Researcher: The target is the transcriptional regulator BlaI from Microbacteriaceae: MTPSRNRGELEAAIMDILWASETGLTAKDVQARFSENIPAITTLITVLDRMCAKGQVSKSASGGRSFVFSATSNKVDHVTGLMKNALLSADDHMAALLHFAGTLSEDDRAFLRKAIDNS

The starting nanobody, numbered sequentially along its chain, is: QVQLVESGGGLVQAGGSLRLSCVVSGSVSRILATGWYRQAPGKQRELVAAITDLGSTYYVDSVKGRFTISKDNAKKTVYLQMNSLKPEDTADYFCNLLLDGDDYTLVWGQGTQVTVSS

Predicted structure:
């Protein structure tokens, strides 16, 4: 038996699966998208249930009997939230922004500048 | 160390009922979910029913409306009530637990046989 993923790794894998899907997925659908270290259905139901409680995932009853799970936000919005939280935790927001901007490619920096100017 | 002991299996006529019990003993961390799986001869083990610590339940379609999972936290026991049994329900039934931890640990019982005769 191969080692299972830690909590963060499993939740990230589930989010990637949900973001890649154009439609909501049942727990069985989510399981089918794993190719290695396939989590038990009990584990997936539990983790999805907890991710719903945290607001990362929504569930709904479909026309069938199984719940269907979807990400509550797209990947861009999720990543934006993480970036905002990281910025808010910094003692010096200006320094954090300048350092982040310094890590961007010239093309990305130019795009960001244009986006800010148009807002 | 946690141990799971299933009981309540046996031989029953089609249309009958059985109640399986899974008693959790030993030193156990927080239980996030419990489930019942079954394995018939020549088939892969399949989830039958599960209940999470948040109260969500899941049933495989073939047993929905006939089987009910429940738990008694005071007795550290998980039950599977099986009504309107059919010969295709014949299998070894296993309970499992999902334990709280960094890597979501599963613990399995040894199983109890259910045989439904026509």
């Amino acid at each position: 038996m191969t080692p299972s993923r830690n909590r963060g790794e499993l939740e990230a894998a589930i989010m990637d699966i949900l973001w890649a899907s154009e439609t909501g997925l049942t727990a069985k659908d989510v399981q089918a998208r794993f190719s290695e270290n396939i989590p038990a259905i009990t584990t997936l139901i539990t983790v999805l249930d907890r991710m719903c409680a945290k607001g990362q995932v929504s569930k709904s009853a479909s026309g069938g009997r199984s719940f269907v799970f979807s990400a509550t936000s797209n990947k861009v919005d999720h990543v934006t939230g993480l970036m905002k939280n990281a910025l808010l935790s910094a003692d010096d927001h200006m320094a954090a922004l300048l350092h982040f901007a310094g890590t961007l490619s010239e093309d990305d920096r130019a795009f960001l500048r244009k986006a800010i100017d148009n807002s | 160390q946690v141990q799971l002991v299933e009981s309540g299996g046996g031989l029953v006529q089609a249309g009958g009922s059985l109640r399986l019990s899974c008693v959790v003993s030993g030193s156990v961390s927080r239980i996030l979910a419990t489930g019942w799986y079954r394995q018939a001869p020549g088939k892969q083990r399949e989830l039958v029913a599960a209940i999470t610590d948040l109260g969500s339940t899941y049933y495989v379609d073939s047993v929905k409306g006939r089987f009910t999972i429940s738990k008694d936290n005071a007795k550290k026991t998980v039950y599977l009530q099986m009504n309107s049994l059919k010969p295709e329900d014949t299998a070894d039934y296993f309970c499992n637990l999902l334990l709280d931890g960094d890597d979501y640990t599963l613990v399995w019982g040894q199983g109890t046989q259910v045989t439904v005769s026509s």

Modeller: Every structure and binding outcome here is a computer prediction, not a measurement.

Researcher: The first step is L54->V + L106->K in the binder. What do those leucines touch, and how does the pair fare?

Modeller: L54, in CDR2, rests against the target's helical residues D49 and R50, while L106, in CDR3, grazes target A40 and T43. Predicted affinity falls sharply, so the starting design remains the parent sequence. No reliable pose emerges. The shorter valine may fit the helix poorly, but the lysine's charge could also be responsible.

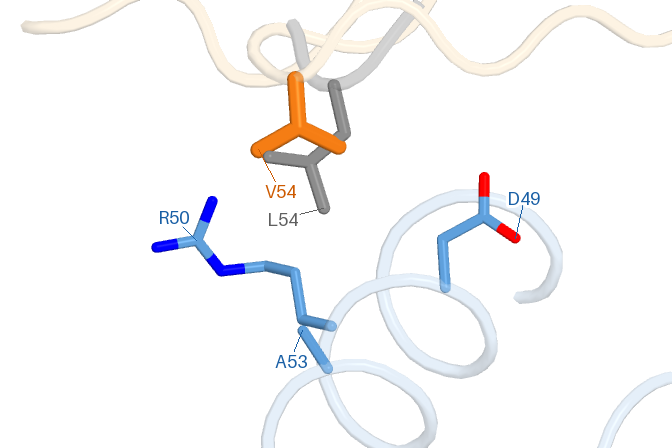
Binder L54->V beside target D49, R50 and A53, with the old side chain gray, the new one orange and target residues blue. Here and below, any dashes link polar atoms that lie close in one sampled model; the text goes by what most predictions agree on, which may be fewer bonds.

Researcher: Next is D53->L + Y104->S. Binder D53, in CDR2, forms a salt bridge with target R50. Y104, in CDR3, hydrogen-bonds to target R7 and lies against it, L10, T43 and V47.

Modeller: This is a predicted loss. The new contacts are uncertain, but leucine cannot form a salt bridge and serine offers much less surface than tyrosine, so either could contribute.

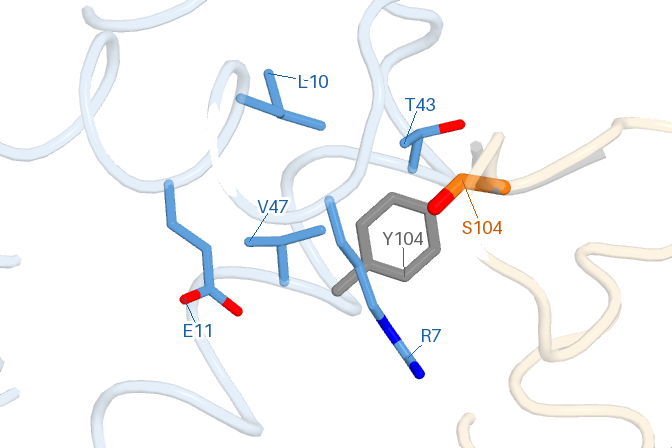
Binder Y104->S, overlaid on the parent pose, with target R7, L10, E11, T43 and V47.

Researcher: What about L32->Y + D53->I? Binder L32, in CDR1, touches target T46, and D53 pairs with target R50.

Modeller: Together they are predicted to impair binding severely. There is no dependable structure to inspect. Losing the acidic partner for R50 is again a plausible cost, and the bulky tyrosine may add another.

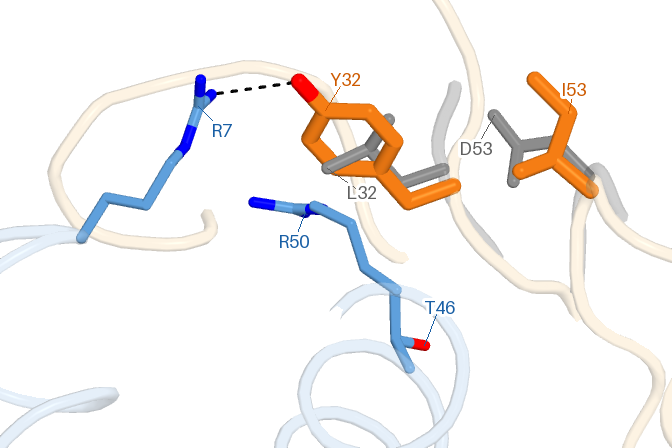
Binder L32->Y + D53->I with target R7, T46 and R50.

Researcher: Then comes R30->G + Y104->L. Binder R30, in CDR1, sits near the similarly positive target R50, and Y104 covers the patch around target R7.

Modeller: Predicted affinity is about the same, and the parent sequence stays. G30 makes no lasting contact. L104 touches only target R7 and T43, without the hydrogen bond, while the backbone of binder G101 gains one to R7. That bond, or relief of charge repulsion, may offset the reduced packing.

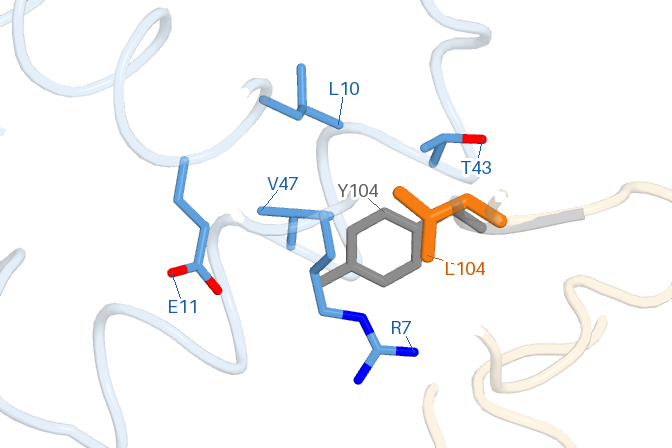
Binder Y104->L with target R7, L10, E11, T43 and V47.

Researcher: How does T52->S + L54->N fare? Both are in CDR2, where T52 hydrogen-bonds to target D49 and L54 leans on target D49 and R50.

Modeller: It brings a large predicted loss, with no trustworthy pose. Serine keeps a hydroxyl but loses a methyl group, and asparagine makes a hydrophobic position polar. Either might loosen CDR2's fit against the helix.

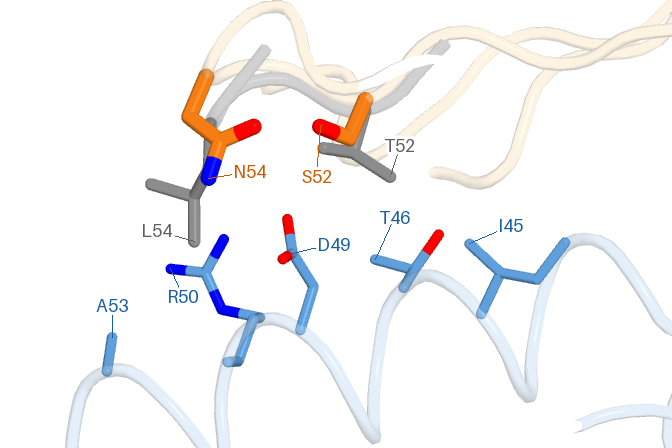
Binder T52->S + L54->N, overlaid on the parent pose, with target I45, T46, D49, R50 and A53.

Researcher: And L32->R + L98->M? Both binder leucines contact target T46, and L98, in CDR3, also meets target T43.

Modeller: Predicted affinity decreases, and the binder's placement is unresolved. Arginine may be unwelcome on a face bearing target R7 and R50, or flexible methionine may fit the threonines less snugly.

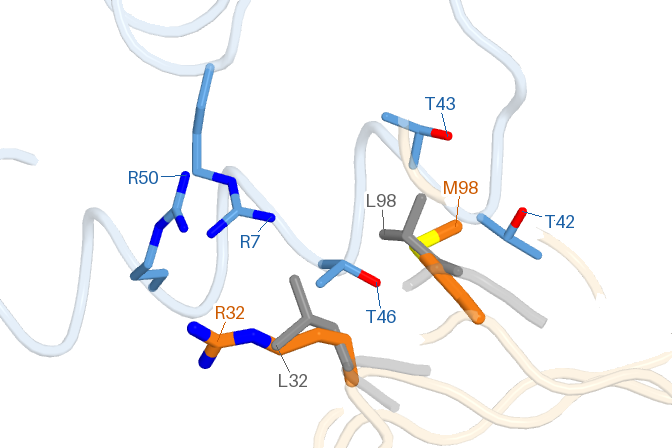
Binder L32->R + L98->M with target R7, T42, T43, T46 and R50.

Researcher: The next step is Y58->E + L106->R. Binder Y58, in CDR2, sits against target I45, and L106 brushes target A40 and T43.

Modeller: The pair is predicted to impair binding. Without a credible pose I can only infer why: glutamate is a poor partner for hydrophobic I45, and arginine adds positive charge to a binder facing several basic residues.

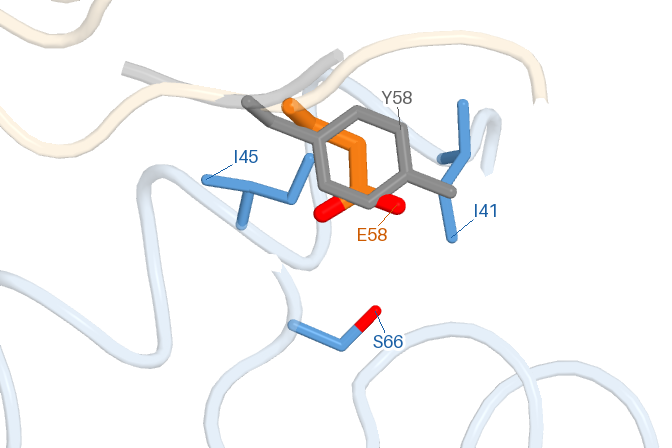
Binder Y58->E with target I41, I45 and S66.

Researcher: What happens with L54->I + D102->G? Binder L54 contacts target D49 and R50, while D102, in CDR3, shares a backbone-to-backbone hydrogen bond with target R7.

Modeller: Predicted affinity falls, and the new geometry is unclear. Isoleucine is still hydrophobic but branches closer to the backbone, which may spoil the fit. Glycine could instead make CDR3 too flexible.

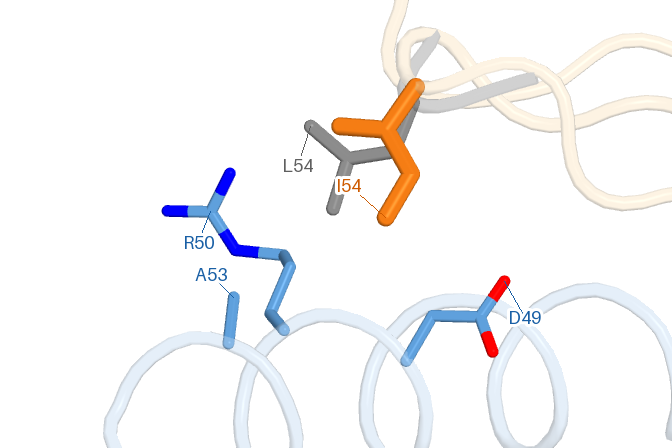
Binder L54->I with target D49, R50 and A53.

Researcher: Now take D100->T alone. This CDR3 aspartate forms a salt bridge with target R7.

Modeller: The result is a predicted loss, attributable here to one substitution. No convincing pose shows the consequences, but neutral threonine cannot replace the charge pairing, which suggests that the salt bridge matters.

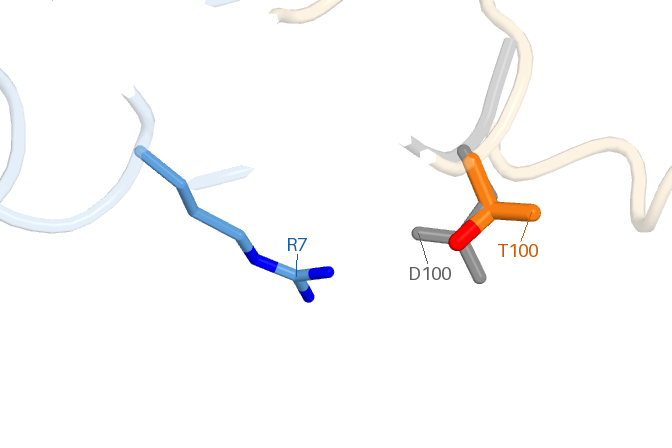
Binder D100->T with target R7.

Researcher: And D102->E, at the binder position whose backbone bonds to that of target R7?

Modeller: Predicted binding is essentially unchanged, so the substitution is not kept. E102 makes the same backbone bond, which probably explains why a longer side chain matters little.

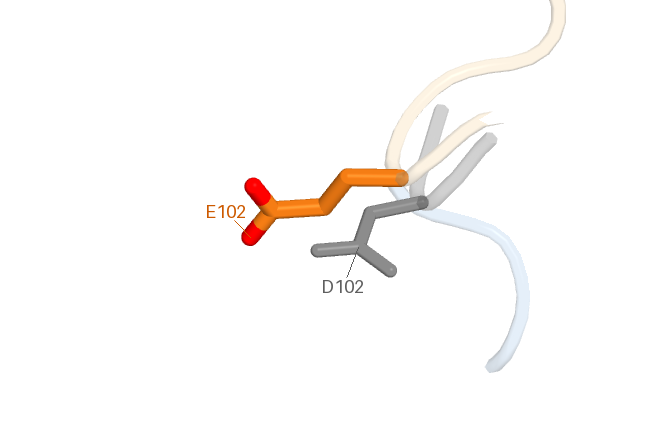
Binder D102->E, with no target residue near enough to be drawn.

Researcher: Next is A33->T in CDR1, where the alanine touches target T46.

Modeller: Predicted affinity rises, and this becomes the parent sequence. T33 hydrogen-bonds to T46 and nestles against target T42. Elsewhere, binder Y58 gains hydrogen bonds to target D49 and K59, and binder N96 to target T42. A small hydroxyl-bearing side chain seems to suit this threonine-rich surface and may help seat its neighbours.

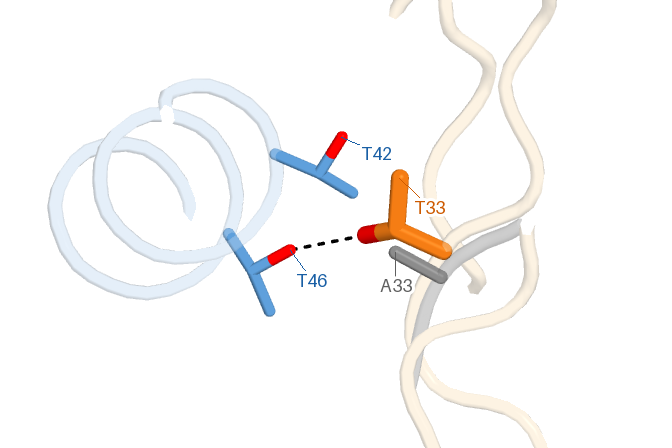
Binder A33->T with target T42 and T46.

Researcher: From that parent sequence, what does L54->G + Y58->R do? Binder L54 lies on target D49 and R50. Y58 now contacts target I45, F67 and F69, besides bonding to D49 and K59.

Modeller: Predicted affinity decreases steeply, and no pose is reliable. Glycine removes the leucine's packing, while arginine would bring positive charge near target K59 and a hydrophobic patch. Both could be costly.

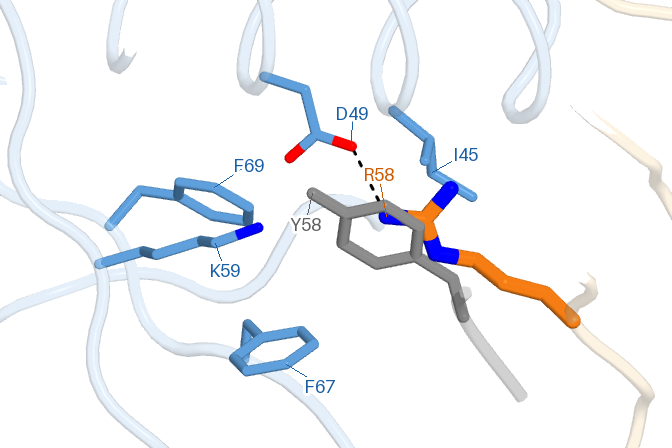
Binder Y58->R with target I45, D49, K59, F67 and F69.

Researcher: What about L54->N + G101->D? This changes the same leucine and the CDR3 glycine whose backbone now hydrogen-bonds to target R7.

Modeller: The predicted loss is large, and the contacts cannot be assigned with confidence. Asparagine may again be a poor replacement for leucine, though aspartate could also restrict a loop shape that glycine allows.

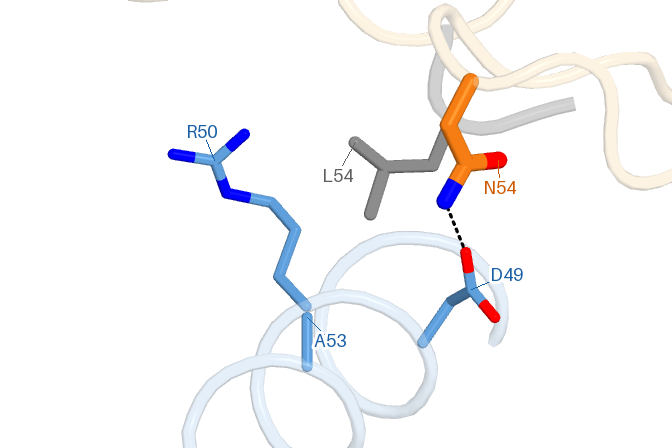
Binder L54->N with target D49, R50 and A53.

Researcher: Then comes T34->M + Y58->F. Binder T34, in CDR1, has no persistent target contact. Y58 meets target I45, F67 and F69 and hydrogen-bonds to D49 and K59.

Modeller: This is predicted to improve binding, and both substitutions carry forward. F58 loses the hydrogen bonds but keeps the hydrophobic contacts and rests against D49. M34 also makes no steady contact, and binder K64 stops packing against target R65. The ring appears to matter more than its hydroxyl, but these contacts do not explain the gain or show which substitution supplies it.

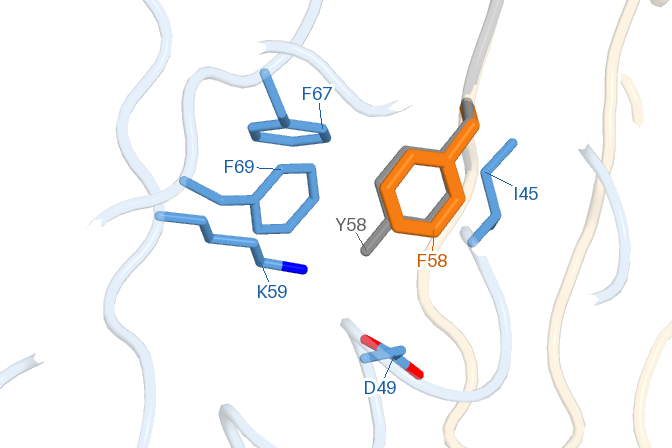
Binder Y58->F with target I45, D49, K59, F67 and F69.

Researcher: How about N96->I + L106->E in CDR3? N96 hydrogen-bonds to target T42, and L106 only skims target A40, T42 and T43.

Modeller: The pair gives a predicted gain and joins the parent sequence. E106 now hydrogen-bonds to T42, which I96 scarcely reaches. Binder L47 gains contact with T42, and binder D103 bonds to target S4. Meanwhile, binder Y37 loses its hydrogen bonds to T42, and binder T33 its packing there. The rearrangement may be favorable overall, but neither substitution can be credited alone.

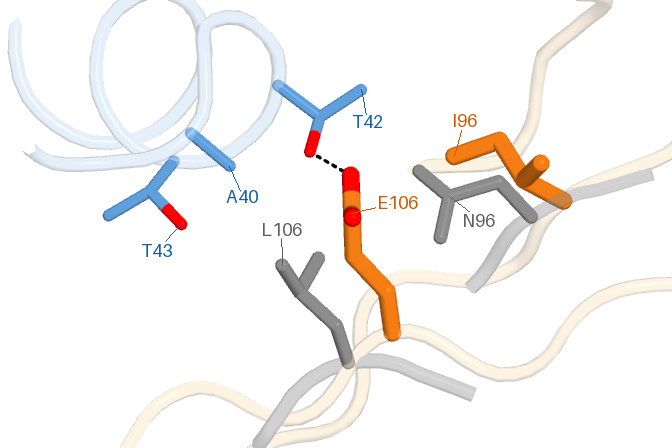
Binder N96->I + L106->E with target A40, T42 and T43.

Researcher: What does Y104->F do? The binder tyrosine hydrogen-bonds to target R7 and touches R7, L10, T43 and V47.

Modeller: Predicted affinity holds about level, so the parent sequence keeps tyrosine. F104 still contacts R7, T43 and V47, without the hydrogen bond or the L10 contact. The hydroxyl therefore seems dispensable.

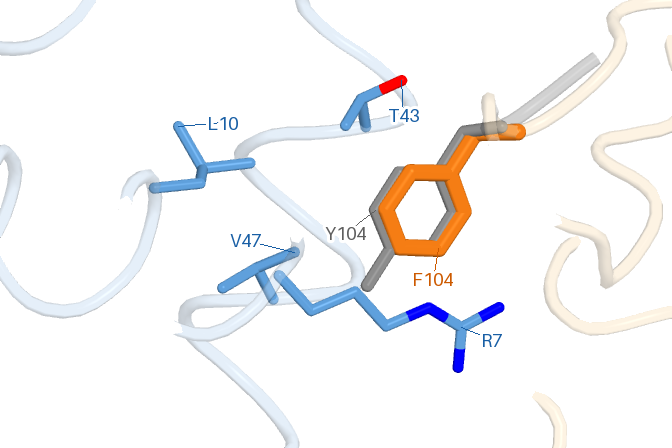
Binder Y104->F with target R7, L10, T43 and V47.

Researcher: Next is T52->V + D103->N. Binder T52 presses against target D49 and hydrogen-bonds to it, while D103, in CDR3, bonds to target S4.

Modeller: These are predicted to impair binding greatly. N103 keeps the S4 bond, whereas V52 touches D49 without bonding. Binder L54 also loses contact with target D49 and R50, and binder L98 with target T43. The missing hydroxyl at 52 is the likelier cause, although the lost charge at 103 may contribute.

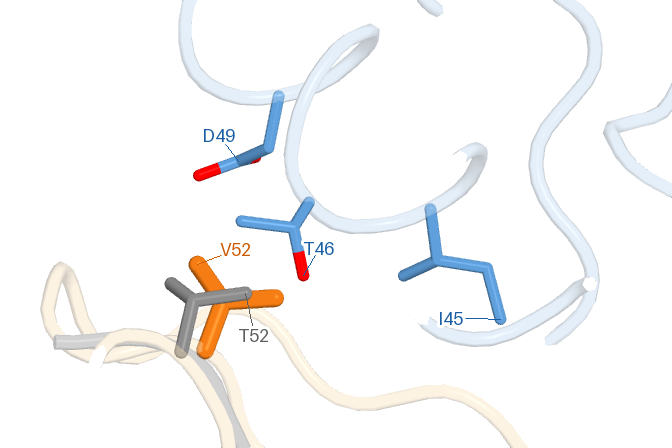
Binder T52->V with target I45, T46 and D49.

Researcher: And L54->G by itself, at the binder leucine lying against target D49 and R50?

Modeller: Predicted affinity falls a long way. G54 makes a backbone hydrogen bond to D49, and binder T52 and S56 gain some packing. However, binder D53 loses its salt bridge to R50, binder Y37 its contact with target I41, and binder D61 its bond to the backbone of target S66. The leucine probably both packs and positions the surrounding interface.

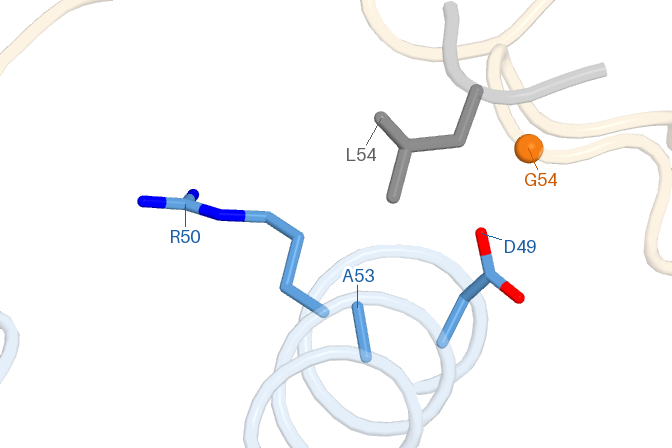
Binder L54->G with target D49, R50 and A53.

Researcher: Which design comes out best overall?

Modeller: It carries A33->T + T34->M + Y58->F + N96->I + L106->E, a large predicted gain over the start, with moderate confidence in the modelled interface: QVQLVESGGGLVQAGGSLRLSCVVSGSVSRILTMGWYRQAPGKQRELVAAITDLGSTFYVDSVKGRFTISKDNAKKTVYLQMNSLKPEDTADYFCILLLDGDDYTEVWGQGTQVTVSS

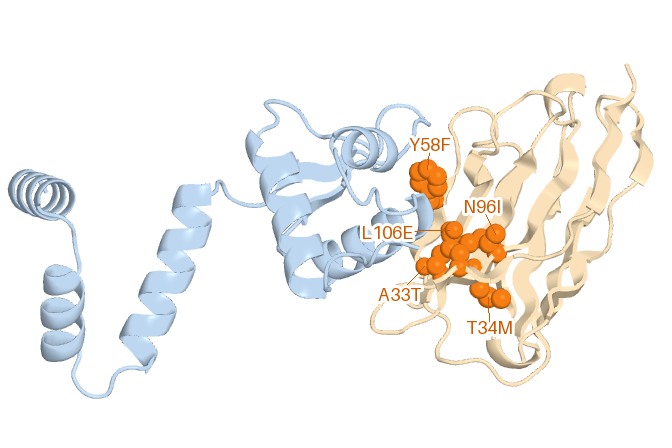
The final complex, with the target pale blue, the binder pale orange and side chains that differ from the start as orange spheres.

Researcher: What does this target want from a binder?

Modeller: Around target D49 and R50, the predictions favor leucine at binder position 54. Paired substitutions also suggest a hydroxyl at 52, an acid at 53 and an aromatic ring at 58 beside target I45. Target R7 favors an acid at binder 100, next to a bulky residue at 104, where tyrosine and phenylalanine perform similarly.

Against target T42, T43 and T46, the predictions favor threonine at binder 33 and the combination of I96 and E106, with L32 and L98 retained. Binder framework residues Y37 and L47 cover target I41 and T42, though their importance is untested.

The clearest things to avoid are removing the binder's side chain at 54 and neutralizing 100. Every step that adds arginine or lysine also gives a predicted loss, always alongside another substitution, so extra positive charge is suspect rather than proven harmful.